# Fitting a nanobody to UPF0235 protein KGY41_05715

A histidine on a helix marks one edge of this binding site, offering a polar ring beside a stretch of leucines. It belongs to our target, UPF0235 protein KGY41_05715 from Desulfovermiculus, and the binder is a nanobody. Every structure here is modelled, and every effect on binding is a computed judgement of that model rather than a measurement.

Target sequence: MYKADQCIQPQSQGCQIRIWVQPGAKKTELAGLYQGCIKVRLKAPPVDNKANRELVAFLAHTLGLKPRHIRLTSGQNSRKKIFHIQMDAQPDVSSLRRALCP

Starting nanobody: QVQLQESGGGLVQAGGSLRLSCAASGRTDRIVLVGWFRQAPGKEREFVAAIHTIFGSTNYADSVKGRFTISRDNAKNTVYLQMNSLKPEDTAVYYCAARSYDSPRPEFDYWGQGTQVTVSS

Folding the sequences together gives this model.
């Protein structure tokens, strides 16, 4: 069983987060943990740039960040996606976990 | 479910300094942004500064950059606004505001009652 902090890897300039996408949802929302990833239900299939932009917008809204701070680094056409959150400092990991795994 | 209480306002001469505090209580674990706004008589409320609770990043209105500093004490759930080189134009009621990460909108959800800052010549 994976913990939220295994989905979050602090870096000197922000962090990486691992997302598992459950497609075909009525609305985009956080859905807990799945296989070492933060699970997100997504309206669109996880396989095109529109879906990836929807996910970036959702994460930015959830975290109170600008979309430009969030970049997909892996999994453009995959359910398992890795994002980099670019910031001047590492996150408070406990607070980030609470925001992404409420 | 979040309560915000401002303090530290008062009367100060131009060129002086004040430090405002915003103490948060209740479900503070869900707050992602804390900010300061101000409203002078006859004017619209305007953004002053904000701090991100997860990353610590800050944003400032152009009119206060270099003079005001927002900071946070994680242990006390308190956000501060250090106001230096104060000008009469900074006279306003200052409001603390907070946004939770489960808010349906990008706006701030919770607001304090405000604290008066008056800067005399």
């Amino acid at each position: 069983m994976y913990k939220a902090d295994q989905c979050i890897q602090p870096q000197s300039q922000g962090c990486q987060i691992r997302i598992w996408v459950q497609p075909g949802a009525k609305k985009t929302e956080l859905a807990g943990l799945y296989q070492g990833c933060i699970k997100v239900r997504l309206k669109a299939p996880p396989v095109d740039n529109k879906a990836n932009r929807e996910l970036v917008a959702f994460l930015a809204h959830t975290l109170g960040l600008k979309p430009r701070h969030i970049r997909l680094t892996s999994g453009q056409n995959s359910r398992k996606k890795i994002f980099h959150i670019q910031m001047d400092a590492q996150p408070d990991v406990s607070s980030l976990r609470r925001a992404l795994c409420p | 479910q979040v309560q915000l209480q401002e303090s530290g306002g008062g009367l100060v001469q131009a060129g002086g300094s004040l430090r405002l505090s915003c103490a948060a209580s209740g479900r503070t674990d869900r707050i992602v942004l804390v900010g300061w706004f101000r409203q002078a008589p006859g004017k619209e409320r305007e953004f002053v500064a904000a701090i991100h609770t997860i990353f610590g990043s800050t944003n400032y209105a152009d009119s206060v950059k270099g003079r005001f500093t927002i900071s946070r004490d994680n242990a006390k759930n308190t956000v501060y606004l250090q106001m230096n080189s104060l000008k009469p134009e900074d006279t306003a009621v200052y409001y603390c505001a907070a946004r939770s990460y489960d808010s349906p909108r990008p706006e701030f959800d919770y607001w304090g009652q405000g604290t008066q800052v008056t800067v005399s010549s």

Numbering runs sequentially along each chain, not by an antibody scheme. Of the nanobody's binding loops, CDR3 meets that histidine, target His61, while CDR1 and CDR2 lie against target Leu63 and its surroundings. Substitutions are always in the nanobody. Each variant is compared with the parent, the best design so far, and replaces it only by ranking better.

## 1. What do Ile54 to Arg and Ser103 to Ala do?

Result: The variant ranks far worse, with no reliable binding pose. In the parent, CDR2's Ile54 rests against target Pro91, Ser95 and Leu96, and CDR3's Ser103 hydrogen-bonds to target His61 through its backbone. A long, charged arginine probably suits that largely nonpolar patch poorly, though the substitutions aren't tested separately.

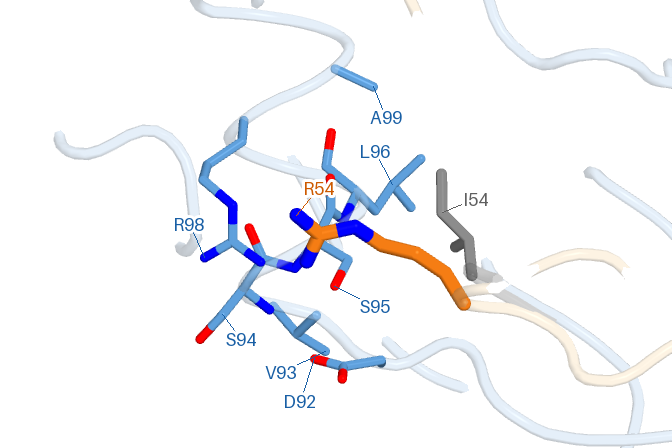
Ile54 to Arg, laid onto the parent's pose near Asp92, Ser95 and Leu96, with the old side chain gray, the new one orange and target residues blue. Dashes in these pictures mark polar contacts in a single prediction; the description keeps to bonds found in a majority of the models.

## 2. How does Ile54 to Leu fare?

Result: Predicted affinity falls sharply. Leucine keeps the backbone hydrogen bond with target Asp92 and the contacts with Ser95 and Leu96, but loses Pro91, while nanobody Val32 gains target Gly64. The two side chains are equally large and greasy, so the position of the branch may be what matters.

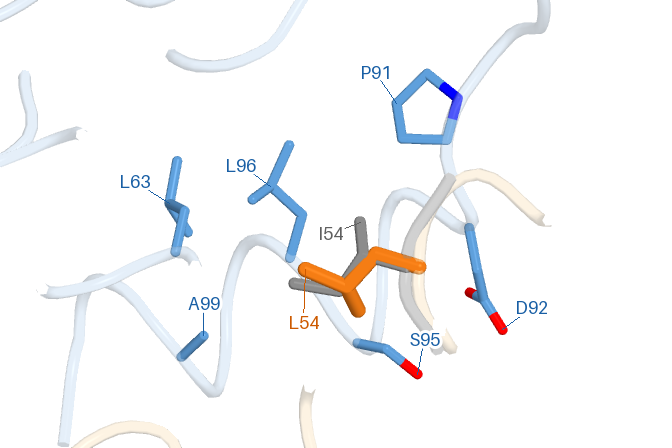
Ile54 to Leu near target Pro91, Asp92, Ser95 and Leu96.

## 3. What happens with Val34 to Ile?

Result: This variant ranks better and becomes the parent. Neither side chain at this CDR1 position makes a consistent contact with the target. The extra carbon might improve the nanobody's internal packing, but the contacts offer no explanation.

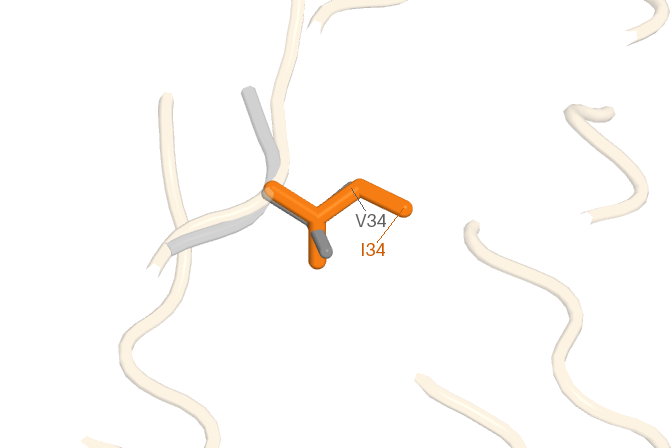
Val34 to Ile, with no target residue close enough to draw.

## 4. What about His52 to Asn with Asp109 to Glu?

Result: Predicted affinity rises, and both substitutions carry forward. In CDR2, His52 hydrogen-bonds to the backbone of target Leu63 and touches Leu65. Asparagine gives up Leu65 but bonds to the backbones of both Leu63 and Gly64, a job well suited to a compact amide.

Nanobody Tyr101 also gains target Thr62, and Ile54 loses Pro91, so that contact appears dispensable. Position 109 in CDR3 has no lasting target contact either way, but may still share the credit.

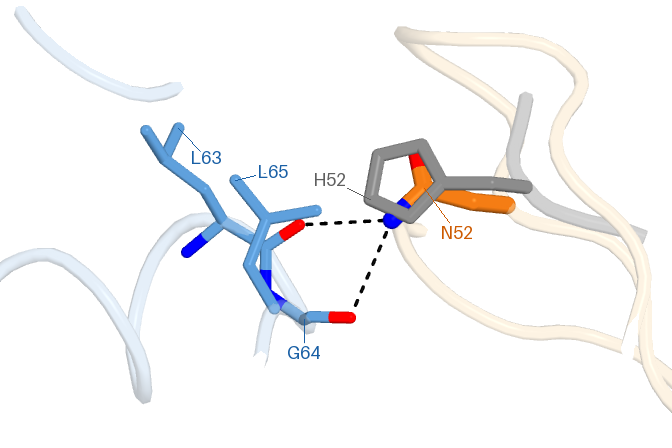
His52 to Asn beside target Leu63, Gly64 and Leu65.

## 5. What does Asn52 to Tyr do?

Result: It ranks far worse, and the model finds no convincing pose. Tyrosine removes the amide that bonds to target Leu63 and Gly64, and its long ring is probably hard to fit so close to the target's backbone.

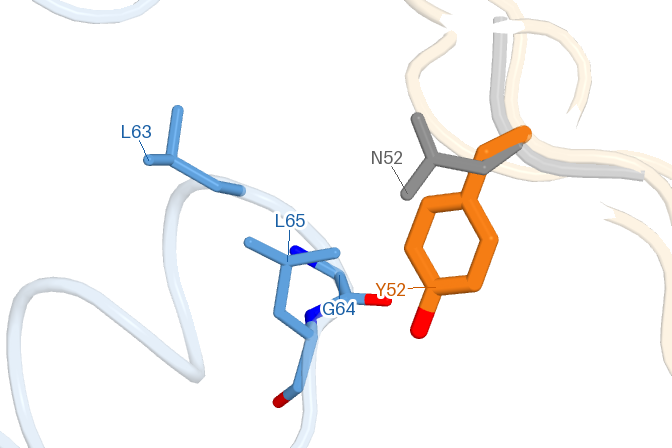
Asn52 to Tyr, laid onto the parent's pose beside target Leu63, Gly64 and Leu65.

## 6. How do Ser103 to Ala, Arg105 to Ser and Phe108 to Tyr fare?

Result: The trio ranks better and forms the new parent. Ala103 keeps the bond to target His61, which uses the nanobody's backbone and needs no serine hydroxyl. Position 105 still only grazes His61, and 108 has no regular target contact. These CDR3 contacts don't reveal which substitution helps.

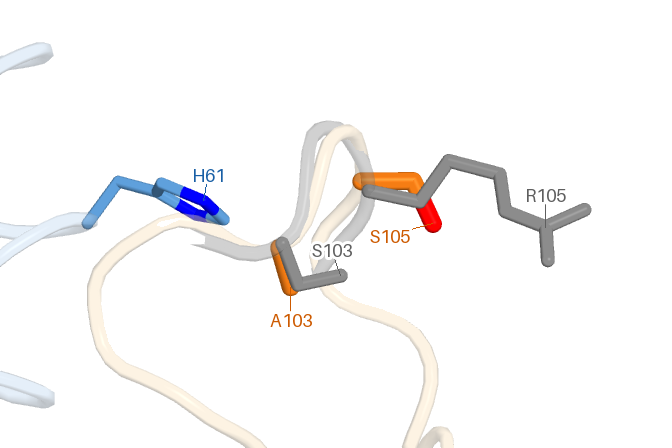
Ser103 to Ala and Arg105 to Ser near target His61.

## 7. What follows from Asp29 to Gln and Phe55 to Tyr?

Result: Predicted affinity drops steeply, and the pose becomes uncertain. CDR1's Asp29 lies against target Arg98 and bonds to it through its own backbone. CDR2's Phe55 sits among target Cys15, Leu65, Ile85, Met87 and Pro91. Removing a negative charge beside arginine could hurt, as could pushing a hydroxyl into that hydrophobic pocket.

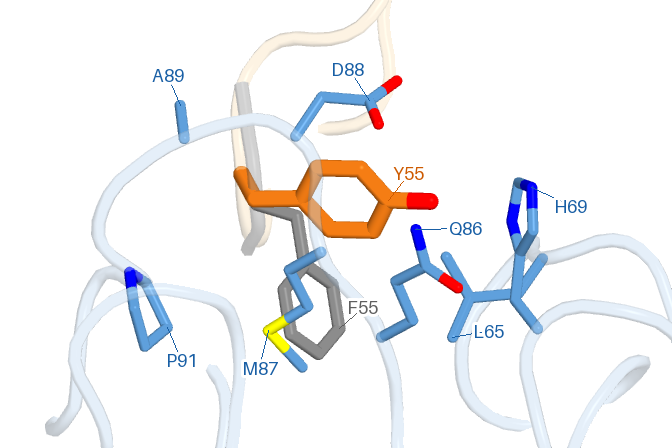
Phe55 to Tyr near target Leu65, Met87 and Pro91.

## 8. What about Leu33 to Phe with Arg99 to Asn?

Result: The pair ranks far worse and yields no trustworthy pose. CDR1's Leu33 leans on target Gly64, while CDR3's Arg99 hydrogen-bonds to both the ring and backbone of target His61. Phenylalanine may crowd the first spot, and asparagine may be too short for the second.

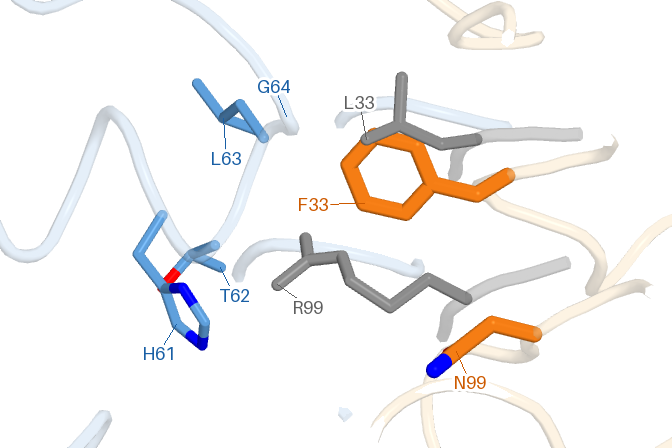
Leu33 to Phe and Arg99 to Asn near target His61 and Gly64.

## 9. What do Leu33 to Ala, Ile54 to Phe and Ala103 to Arg do?

Result: Predicted affinity falls a long way. Ala33 no longer reaches target Gly64, Phe54 adds target Ala99 to its contacts, and Arg103 keeps its backbone bond to His61. Nanobody Tyr101 gains hydrogen bonds but leaves target Arg98, Asp29 loses its bond to Arg98, and Arg99 lies less closely against His61. The new contacts apparently don't compensate.

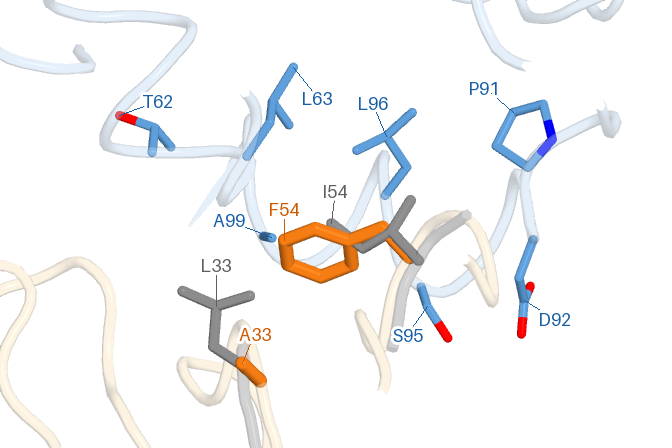
Ile54 to Phe and Leu33 to Ala near target Leu63, Leu96 and Ala99.

## 10. How does Pro106 to Tyr fare?

Result: The variant ranks worse. Both residues merely brush target His61, so contacts don't explain the drop. Proline restricts the backbone and may help hold CDR3 in shape.

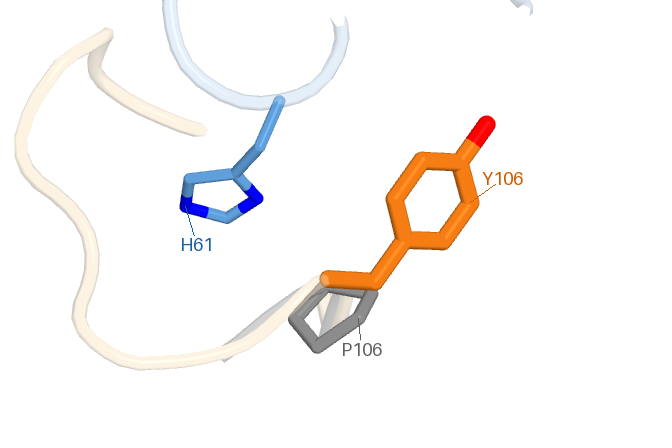
Pro106 to Tyr near target His61.

## 11. What happens with Ile54 to Leu and Pro106 to Arg?

Result: Together they rank far worse. Leu54 keeps isoleucine's target partners, Leu63, Asp92, Ser95 and Leu96, and Arg106 only skims His61, but nanobody Asp29 loses its bond to target Arg98. Both positions have already suffered from single substitutions, so either could contribute.

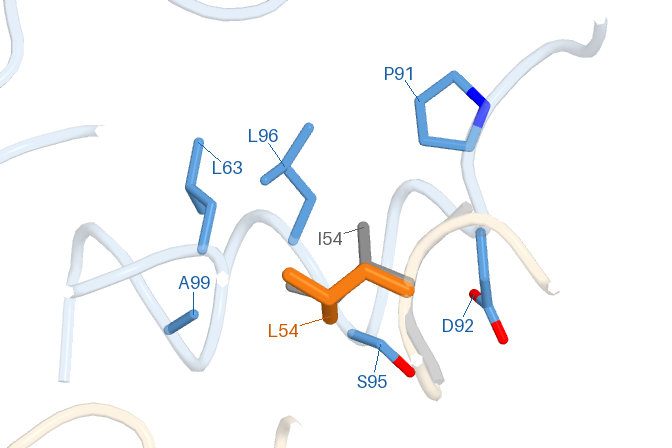
Ile54 to Leu near target Leu63, Asp92, Ser95 and Leu96.

## 12. What about Leu33 to Ala, Asn52 to Asp and Asn59 to Gln?

Result: Predicted affinity falls heavily, with no dependable pose. Aspartate matches asparagine's shape but cannot donate hydrogen bonds, a plausible problem beside the backbone of target Leu63 and Gly64. Alanine also shortens the side chain that meets Gly64, while CDR2's Asn59 has only a glancing contact with target Lys66 to lose.

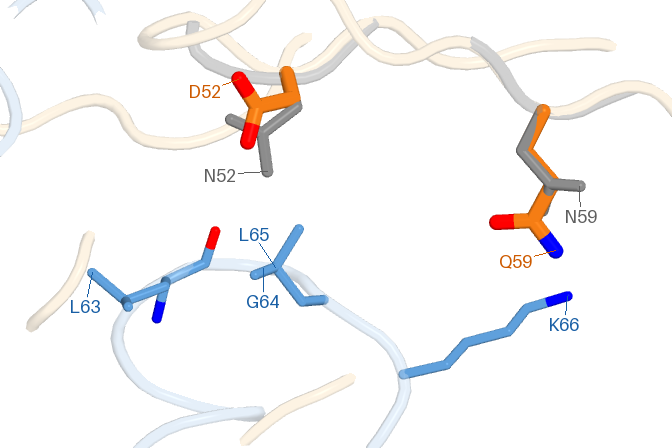
Asn52 to Asp and Asn59 to Gln, laid onto the parent's pose near target Leu63, Gly64 and Lys66.

## 13. What does Phe55 to Val do?

Result: This substitution ranks far worse. Valine still touches target Leu65 and Met87 but loses Cys15, Ile85 and Pro91, and nanobody Tyr101 slips off target Arg98. Being hydrophobic seems insufficient here without the ring's reach.

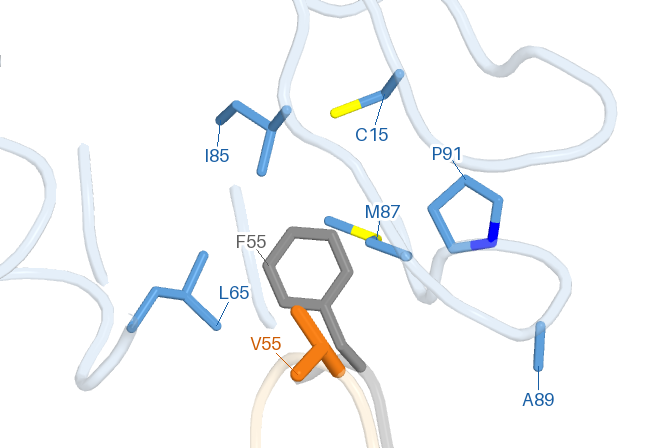
Phe55 to Val among target Cys15, Leu65, Ile85, Met87 and Pro91.

## 14. How do Phe55 to Ser, Asn59 to Thr and Tyr101 to His fare?

Result: Predicted affinity falls. Ser55 retains only target Met87, and Thr59 drifts from Lys66. In CDR3, His101 keeps target Thr62 and Ala99 but loses tyrosine's contact with Pro102 and both its packing and hydrogen bond with Arg98. Smaller side chains plausibly cover too little surface, although the contacts don't explain why this drop is milder than with Val55 alone.

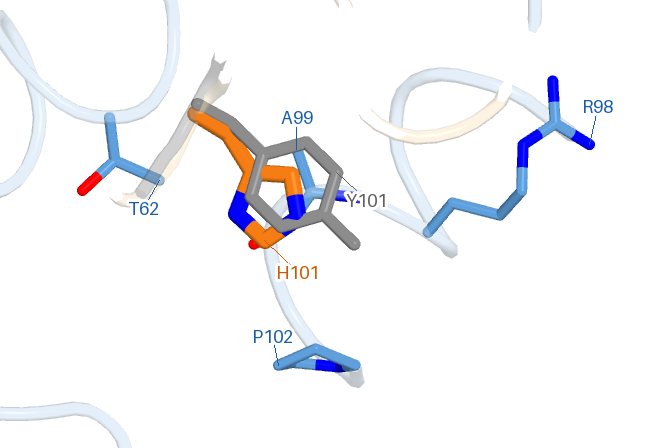
Tyr101 to His near target Thr62, Arg98, Ala99 and Pro102.

## 15. What follows from Asn52 to Val, Arg99 to His and Ala103 to Asn?

Result: The combination ranks far worse. Val52 touches target Leu65, but its side chain cannot hydrogen-bond to Leu63 or Gly64. His99 loses the bond to target His61's ring, and Asn103 loses its backbone bond to that same residue. Nanobody Phe55 also trades target Cys15 for Gly14 and Gln90. The missing hydrogen bonds are a likely cost, though no one substitution can be blamed.

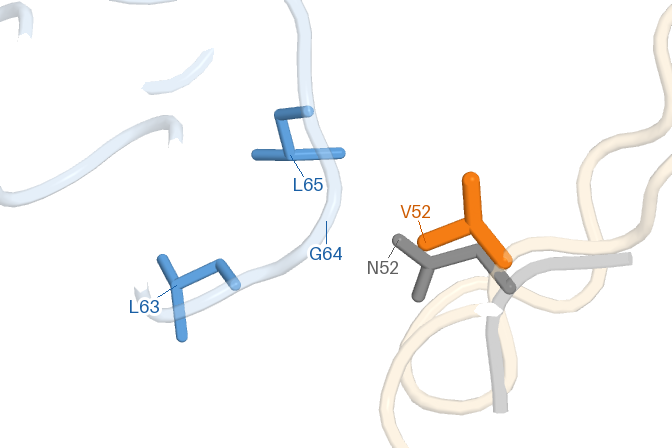
Asn52 to Val beside target Leu63, Gly64 and Leu65.

## 16. What do Asp29 to Ser and Thr53 to Pro do?

Result: Predicted affinity is much lower. Ser29 still touches target Arg98, but without the backbone bond or a complementary charge. Position 53 stays marginal, brushing target Asp92 and no longer Ser95. Proline may reshape CDR2, since nanobody Ile54 leaves target Leu63 and Phe55 swaps Cys15 for Leu63 and Leu96.

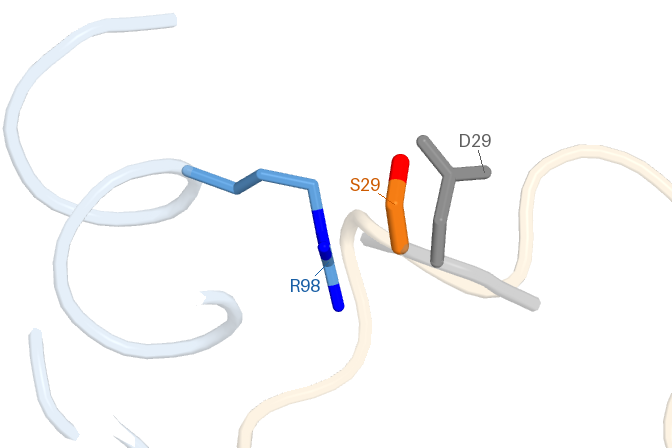
Asp29 to Ser beside target Arg98.

## 17. How does Val32 to Tyr fare?

Result: It ranks far worse. Valine in CDR1 fits against target Leu63 and Gly64, whereas tyrosine reaches Thr62's backbone and Ala99, and the whole nanobody shifts, probably to accommodate the ring. Despite new hydrogen bonds elsewhere, nanobody Asn52 and Asp29 lose theirs, and nanobody Arg30 ends up near the like charge of target Arg98.

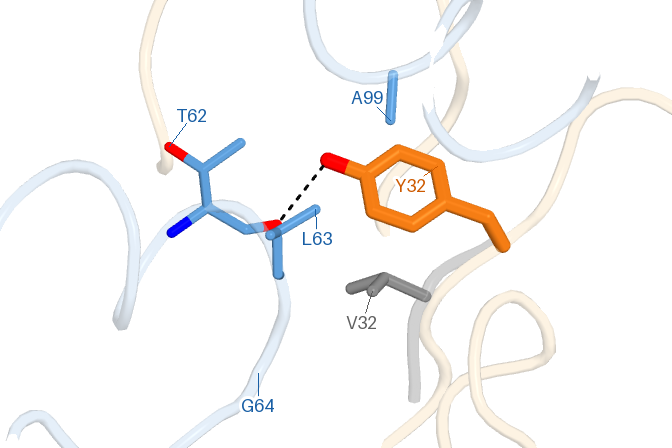
Val32 to Tyr near target Thr62, Leu63, Gly64 and Ala99.

## 18. What happens with Ser105 to Arg?

Result: Predicted affinity is essentially unchanged, so the parent stays. Either residue just grazes target His61, and nanobody Tyr101 loses target Pro102 at no evident net cost. This reversal suggests that variant 6 owes its gain mainly to its other substitutions.

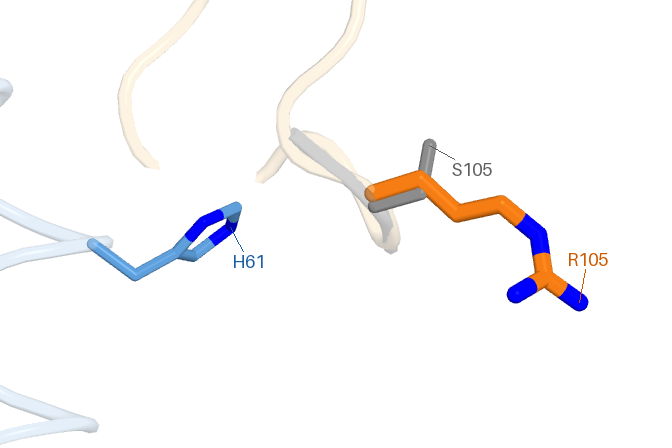
Ser105 to Arg near target His61.

## 19. What about Ile54 to Leu with Ser57 to Pro?

Result: The variant ranks far worse. In CDR2, Pro57 sits more firmly against target Met87 than serine does, Phe55 gains target Leu96, and Leu54 keeps isoleucine's partners. Yet nanobody Asp29 loses its bond to target Arg98. Leucine is a reasonable suspect given variant 2, though proline may contribute.

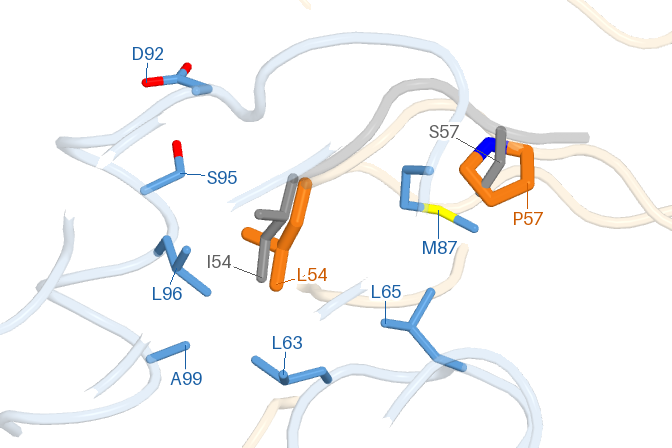
Ile54 to Leu and Ser57 to Pro near target Leu63, Met87 and Leu96.

## What this target wants from a binder

The best design is variant 6, which ranks far better than the start and has a confidently predicted interface. It carries Val34 to Ile, His52 to Asn, Ser103 to Ala, Arg105 to Ser, Phe108 to Tyr and Asp109 to Glu.

Final nanobody: QVQLQESGGGLVQAGGSLRLSCAASGRTDRIVLIGWFRQAPGKEREFVAAINTIFGSTNYADSVKGRFTISRDNAKNTVYLQMNSLKPEDTAVYYCAARSYDAPSPEYEYWGQGTQVTVSS

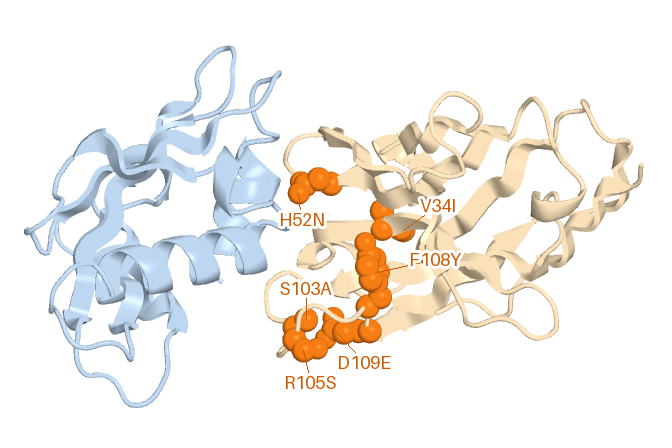
The final complex, with the target pale blue, the nanobody pale orange and side chains that differ from the start as orange spheres.

In CDR2, the predictions favor phenylalanine at 55 for the target's hydrophobic pocket, isoleucine at 54 against target Leu63, Ser95 and Leu96, and asparagine at 52 to bond with the backbone of target Leu63 and Gly64. In CDR1, they favor a compact valine at 32 over that same stretch.

Variants with several substitutions give weaker support for nanobody Leu33 against target Gly64, Asp29 and Tyr101 around target Arg98, and Arg99 at target His61. Position 103 meets His61 through its backbone, so alanine suffices. Position 105 accepts serine or arginine, and conservative changes away from the interface, such as Val34 to Ile, can help.

The predictions argue against bulky rings at 32 or 52, shrinking Phe55, replacing Pro106, and trading Ile54 even for leucine.